User: A histidine sits midway along a strand of a thioesterase from Pseudomonadota, at the heart of the site where a nanobody is modelled to bind.

Target sequence: MGHMNVMYYINFFDQASCHALSACGYKWTEMGDQNMGFADVKHTVEYKGEQKVGSPIVVESCVTRRGRTSLTLKHRMTNAETGELAATMEVITIHFDLAARKPVPLREDTIELIDSLLVENPED

Starting nanobody: DVQLVESGGGLVQAGGSLGLSCAASGTSIENEQVGWYRQAPGKQREMVATSDGDGKTTYADSAKGRFTISRDNAKNTVYLQMNSLKPEDTAVYYCNYVKRLTFKVMEIYWGQGTQVTVSS

The two are predicted to dock like this:
Amino acid sequence: MGHMNVMYYINFFDQASCHALSACGYKWTEMGDQNMGFADVKHTVEYKGEQKVGSPIVVESCVTRRGRTSLTLKHRMTNAETGELAATMEVITIHFDLAARKPVPLREDTIELIDSLLVENPED
Amino acid sequence: DVQLVESGGGLVQAGGSLGLSCAASGTSIENEQVGWYRQAPGKQREMVATSDGDGKTTYADSAKGRFTISRDNAKNTVYLQMNSLKPEDTAVYYCNYVKRLTFKVMEIYWGQGTQVTVSS
Repeated sequence: MGHMNVMYYINFFDQASCHALSACGYKWTEMGDQNMGFADVKHTVEYKGEQKVGSPIVVESCVTRRGRTSLTLKHRMTNAETGELAATMEVITIHFDLAARKPVPLREDTIELIDSLLVENPED
Repeated sequence: DVQLVESGGGLVQAGGSLGLSCAASGTSIENEQVGWYRQAPGKQREMVATSDGDGKTTYADSAKGRFTISRDNAKNTVYLQMNSLKPEDTAVYYCNYVKRLTFKVMEIYWGQGTQVTVSS
């Protein structure tokens, strides 16, 4: 069992990213018809432990930074039966006009919601 | 520094063909996994085709026999030839590049996507 399966992680973490963006006020029904969405720039995946096929998992997500056009998300995958951390992913994603193919600012009406959902400064 | 730029998308009639390109810069794709993914409205992003560092290719069932991934390492470019297109192939197509930093850490870089629209 020597190599990482990119499709496995993309499947679970992409769903988590969609849920996190929805919680930030970016709903699928509003973005899909308008050629607007988020374009991921970079995923950084760190493997912490192997998972058996079919193991129950939980993915927990948070927003760790908000820029003018971008969000940084952090996902943590744990085994639901053992509690062990299986993997993490950091996502840098950009609010994007798919028709114009350019970044656009985060919607002003979502800023307060996003900021309320940032990980409460755990070092405070 | 790593950038991926897709091109070649557009509007095409059902049954037609379209070739996509993905130019990489800031790194070499040689010996690394590259791939094409797509995302249709209201659906999750799904794999279409991948090419690993050894040159082995993998295709989604929906793409087998119709789509061909290829690469030109000298041009640092990934291609997707799409034939016999169907309306259900309508999606934004993304290329990606997987860089393994260590046995436990990888980075996945994505392009901004190119729209493919297949009309009836």

How do they meet?

Expert: Every structure and outcome here is a computed prediction, unconfirmed by experiment. Numbering is sequential along each chain and follows no antibody scheme.

That histidine is the target's His43. The binder's CDR3 runs alongside its strand, with binder Lys104, Met106, Ile108 and framework Trp110 forming backbone hydrogen bonds to target Tyr47, Val45, His43 and Val41, respectively. Nearby, binder Val98, Met47 and Tyr37 cover Val6, Met7 and Ile10 on a target helix, while binder Arg45 forms salt bridges with target Asp14 and Asp40.

User: What does V105G do in the binder's CDR3?

Expert: It ranks far worse than the starting design. Binder Val105 rests against target Glu46, whereas the glycine variant cannot be placed reliably on the target. Valine's branched side chain suits an extended strand, so glycine probably both removes a contact and loosens the backbone that pairs with the target.

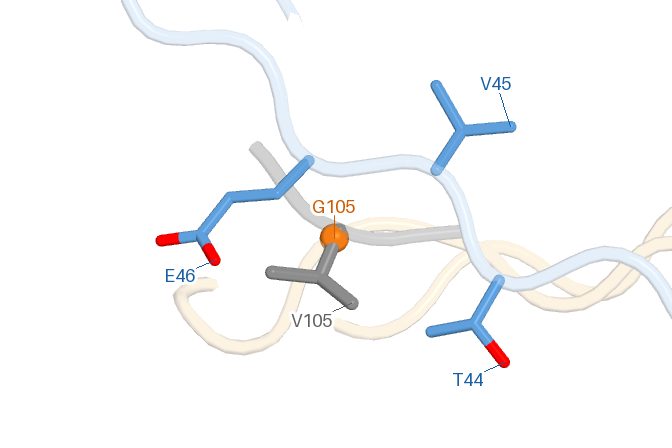
V105G is overlaid near target Thr44, Val45 and Glu46, with the old side chain gray, the new residue orange and the target's residues blue. Throughout, dashed lines are the polar contacts of just the one model drawn; only those that persist from model to model count as bonds in the text.

User: What about N96Q, at the base of CDR3?

Expert: The calculation disfavors it. Binder Asn96 only grazes target Ile10, and glutamine finds no consistent partner. Elsewhere, binder Tyr37 loses target Ile10, binder Met47 loses target Met7, and binder Arg45 loses its salt bridge to target Asp14. The longer polar side chain may disturb how the framework sits against the helix.

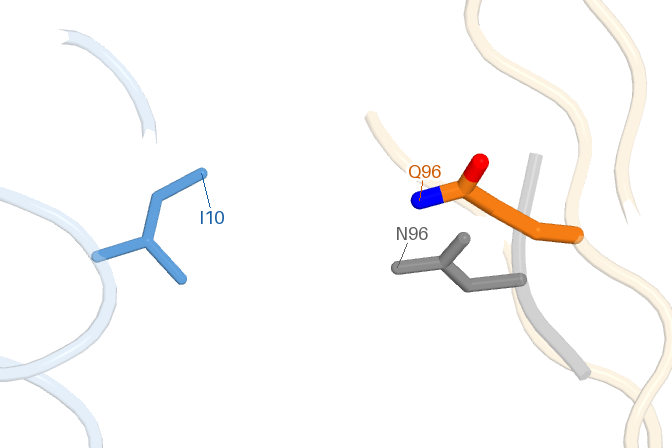
N96Q is shown beside target Ile10.

User: How does I108V, further along CDR3, fare?

Expert: This variant ranks worse. Binder Ile108 lies against both Ile10 on the target's helix and His43 on its strand. Valine keeps the packing and backbone hydrogen bond with His43 but no longer reaches Ile10, and binder Met106 loses target Met4. Being a carbon smaller, valine seems to underfill the space between helix and strand.

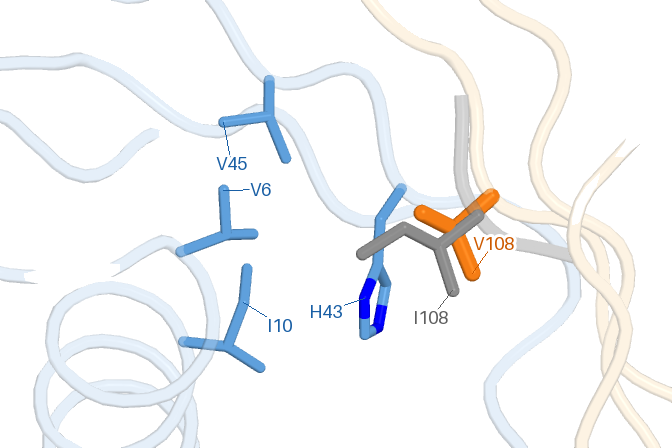
I108V is shown among target Val6, Ile10, His43 and Val45.

User: And I108L?

Expert: Leucine is disfavored too. It retains isoleucine's contacts with target Ile10 and His43 and adds target Val45. However, binder Arg45 loses its salt bridges to target Asp14 and Asp40, and binder Met106 again parts from target Met4. Leucine matches isoleucine in size but branches differently, which may shift the binder enough to cost contacts elsewhere.

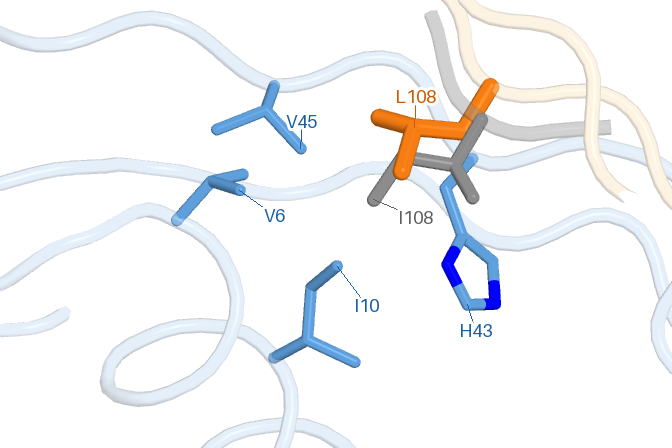
I108L is shown among target Val6, Ile10, His43 and Val45.

User: What happens with M106E in the same loop?

Expert: It ranks worse. Binder Met106 nestles among target Met4, Val6 and Val45. Glutamate preserves the backbone bond to Val45 but trades that packing for contact and a hydrogen bond with target Tyr47. The backbone of binder Gly113 also gains a hydrogen bond to target Arg101. These polar additions apparently do not make up for leaving a hydrophobic patch uncovered.

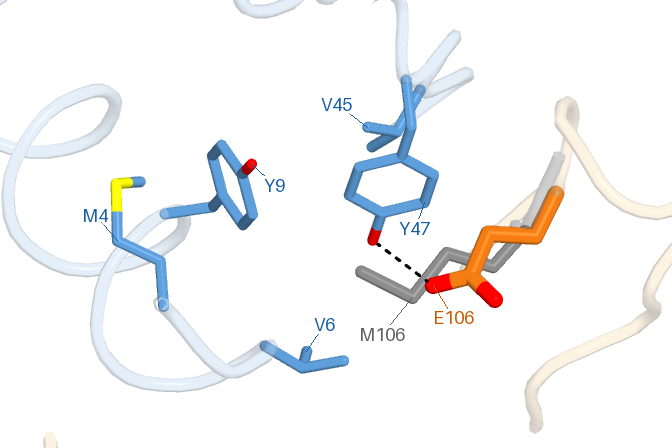
M106E is shown with target Met4, Val6, Tyr9, Val45 and Tyr47.

User: How does F103K, also in CDR3, compare?

Expert: It is strongly disfavored. Binder Phe103 has no persistent contact with the target in the starting design, yet with lysine there the complex has no dependable arrangement. The contacts do not explain this. The aromatic ring might support the loop's shape, or the added positive charge might be poorly tolerated.

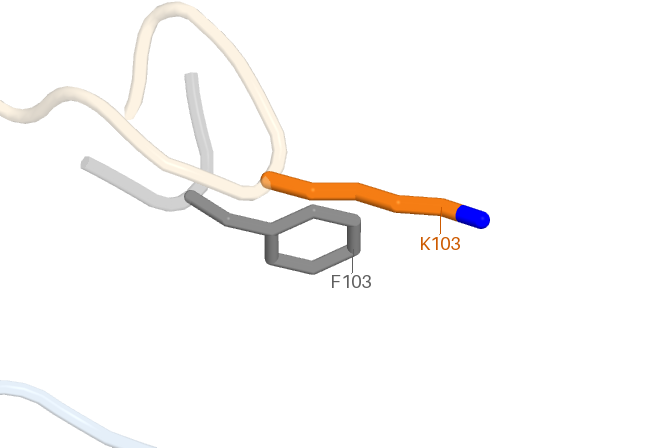
F103K is overlaid in close-up, with no target residue near enough to be drawn.

User: What does M106K do?

Expert: The variant ranks far worse. Where methionine covers target Met4, Val6 and Val45, lysine leaves the binder's position uncertain. Both side chains are long and flexible, but lysine ends in a charge, which is probably costly to bury among these nonpolar groups.

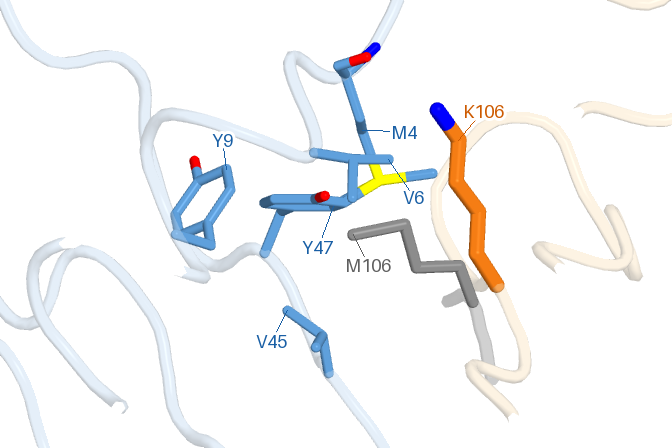
M106K is overlaid near target Met4, Val6, Tyr9, Val45 and Tyr47.

User: And E107Q, one residue along?

Expert: The calculation disfavors it heavily. Binder Glu107 lies against target Lys42 and forms a salt bridge with it, while the glutamine variant yields no trustworthy placement. Because glutamine keeps nearly the same shape without the charge, the comparison suggests that the charge pairing is what matters.

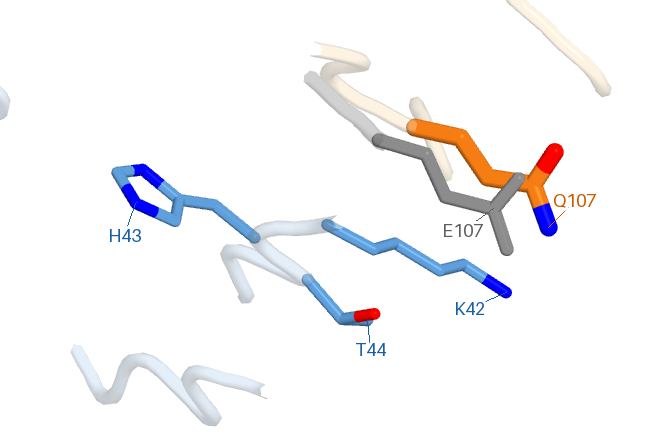
E107Q is overlaid near target Lys42, His43 and Thr44.

User: What about E107Y?

Expert: Tyrosine also ranks far worse. The binder adopts a different pose, in which its Tyr107 touches target Val58 and Ala80 instead of pairing with target Lys42. These contacts belong to a poorer arrangement, plausibly reached because the salt bridge no longer holds the original one in place.

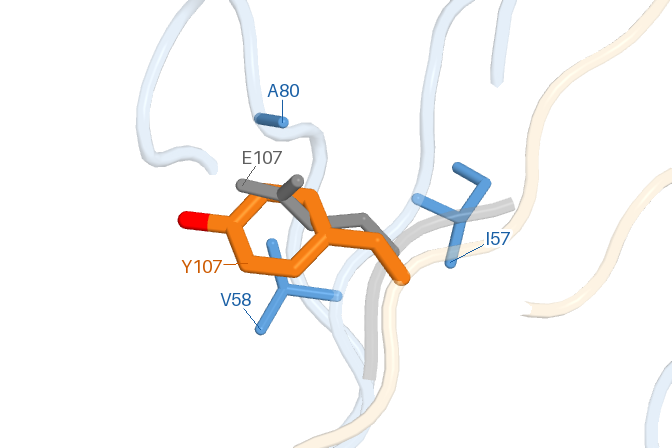
E107Y is overlaid near target Ile57, Val58 and Ala80.

User: How does M106D come out?

Expert: It is disfavored by a wide margin. No convincing complex emerges to replace the one in which methionine meets target Met4, Val6 and Val45. Aspartate is short, charged and poorly suited to strands. Together with glutamate and lysine, it suggests that this patch prefers a hydrophobic side chain to a charge of either sign.

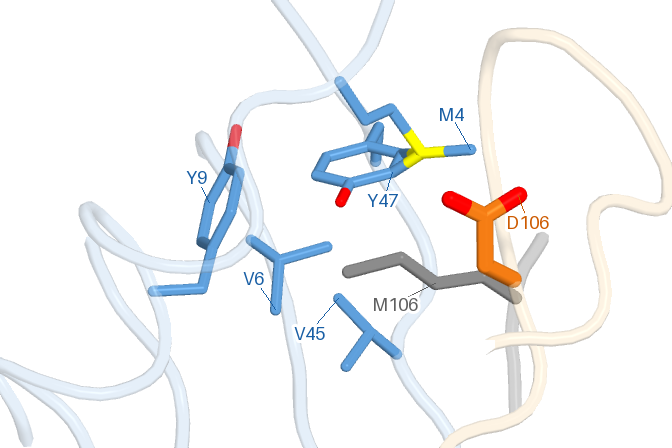
M106D is overlaid near target Met4, Val6, Tyr9, Val45 and Tyr47.

User: What is the result for E107I?

Expert: It ranks far worse, and the prediction cannot settle where the binder sits. Isoleucine generally suits strands, but it cannot reproduce glutamate's salt bridge to target Lys42. The missing negative charge is common to glutamine, tyrosine and isoleucine, making it the simplest explanation for their results.

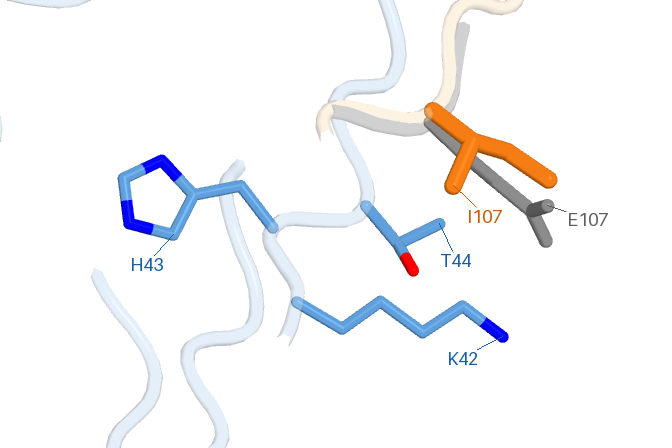
E107I is overlaid near target Lys42, His43 and Thr44.

User: What does Y109P do at the end of CDR3?

Expert: This replacement is sharply disfavored. Binder Tyr109 leans on target Lys42, and with proline there is no reliable pose. Proline removes the aromatic surface and restricts the backbone, probably distorting the stretch between binder Ile108 and Trp110, which both hydrogen-bond to the target's strand.

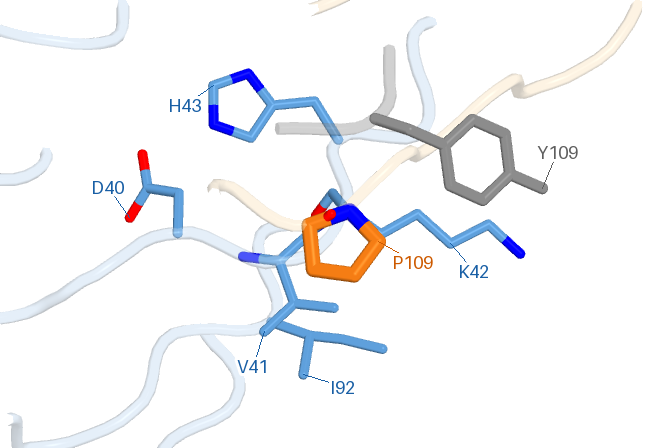
Y109P is overlaid near target Asp40, Val41, Lys42, His43 and Ile92.

User: And I108S?

Expert: Serine ranks far worse, so the starting sequence remains the best design so far. Isoleucine spans target Ile10 and His43, whereas the serine variant has no well-defined position on the target. A small polar group presumably fills this largely nonpolar space even less well than valine does.

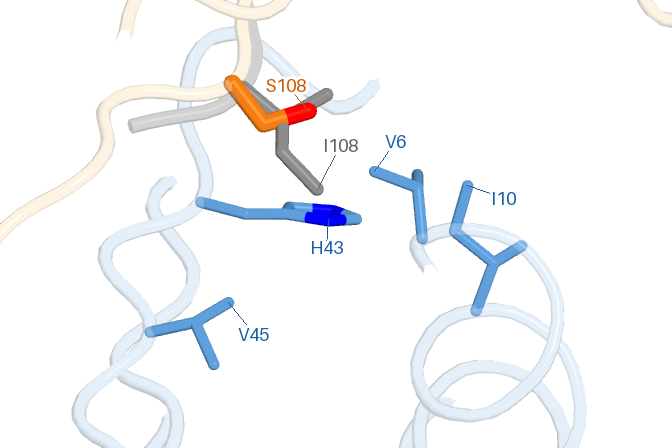
I108S is overlaid near target Val6, Ile10, His43 and Val45.

User: What happens with R100Q, earlier in CDR3?

Expert: It ranks better and is carried forward as the best design so far. Binder Arg100 only brushes target His3 and Met4, and glutamine just brushes His3. The gains appear further along the loop, where binder Lys104 now packs against target Tyr47 and binder Met106 reaches target Tyr9. Removing a bulky, charged side chain may let CDR3 settle more closely against the site.

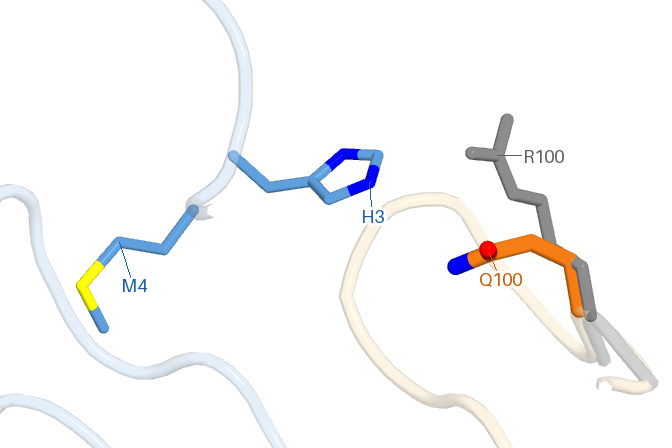
R100Q is shown beside target His3 and Met4.

User: How does N96L fare on that background?

Expert: The calculation favors it, so the best design so far now carries R100Q and N96L. Like asparagine, leucine makes only glancing contact with target Ile10, so the contacts do not account for the gain. A moderately sized nonpolar residue may suit the surroundings of Ile10 better than either asparagine or glutamine.

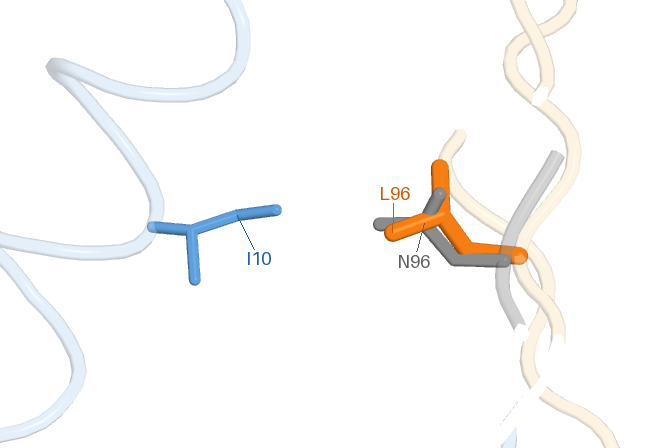
N96L is shown beside target Ile10.

User: What about F103Y?

Expert: The ranking is essentially unchanged, and phenylalanine stays. In this background, either ring only skims target Gly2 and Met4. Binder Ile108 gains contact with target Val6, without evident benefit. Tolerance of tyrosine, set against the earlier lysine result, is consistent with a preference for an aromatic residue here.

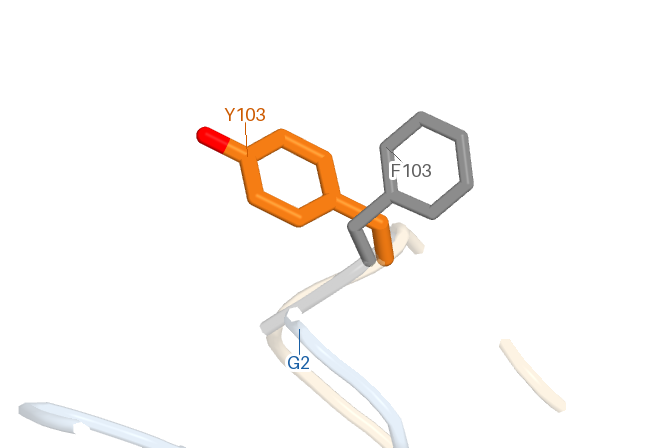
F103Y is shown beside target Gly2.

User: And L96W?

Expert: It ranks far worse than the best design so far, which keeps leucine. Binder Leu96 lightly touches target Ile10, while tryptophan presses against target Val6, and binder Lys104 loses its packing with target Tyr47. The large ring may crowd the helix and displace the loop, suggesting that size matters here as well as hydrophobicity.

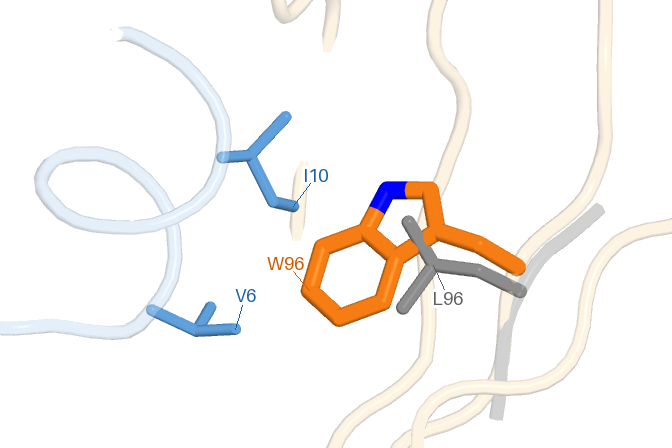
L96W is shown beside target Val6 and Ile10.

User: Which design is best overall?

Expert: The one combining N96L and R100Q, which ranks far better than the start and has a confidently predicted interface.

Final nanobody: DVQLVESGGGLVQAGGSLGLSCAASGTSIENEQVGWYRQAPGKQREMVATSDGDGKTTYADSAKGRFTISRDNAKNTVYLQMNSLKPEDTAVYYCLYVKQLTFKVMEIYWGQGTQVTVSS

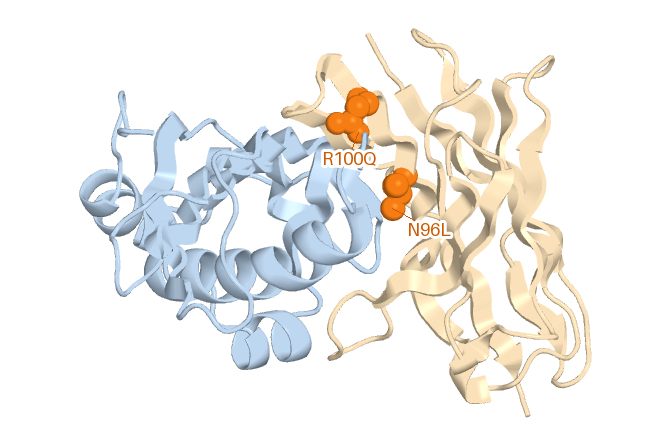
The whole final complex is shown with the target pale blue, the binder pale orange and the side chains changed by N96L and R100Q as orange spheres.

User: What does this target want from a binder?

Expert: The predictions favor an extended binder segment, from Lys104 to Trp110, whose backbone pairs with the target strand from Val41 to Tyr47. Along it, they favor hydrophobic Met106 against target Met4, Val6, Tyr9 and Val45, negatively charged Glu107 opposite target Lys42, and the particular shape of Ile108 between target Ile10 and His43. Strand-friendly Val105 and aromatic Tyr109 of the binder rest on target Glu46 and Lys42.

In the modelled framework, binder Tyr37 and Trp110 cover target Ile10, binder Met47 meets target Met7, and binder Arg45 pairs with target Asp14 and Asp40, although no variant tests these directly. At the margins of the interface, the calculation prefers leucine at binder position 96 and glutamine over arginine at 100, and accepts phenylalanine or tyrosine at 103.

It disfavors glycine at 105, proline at 109, a charge at 106, loss of the charge at 107, a smaller or differently branched residue at 108, lysine at 103, and glutamine or bulky tryptophan at 96.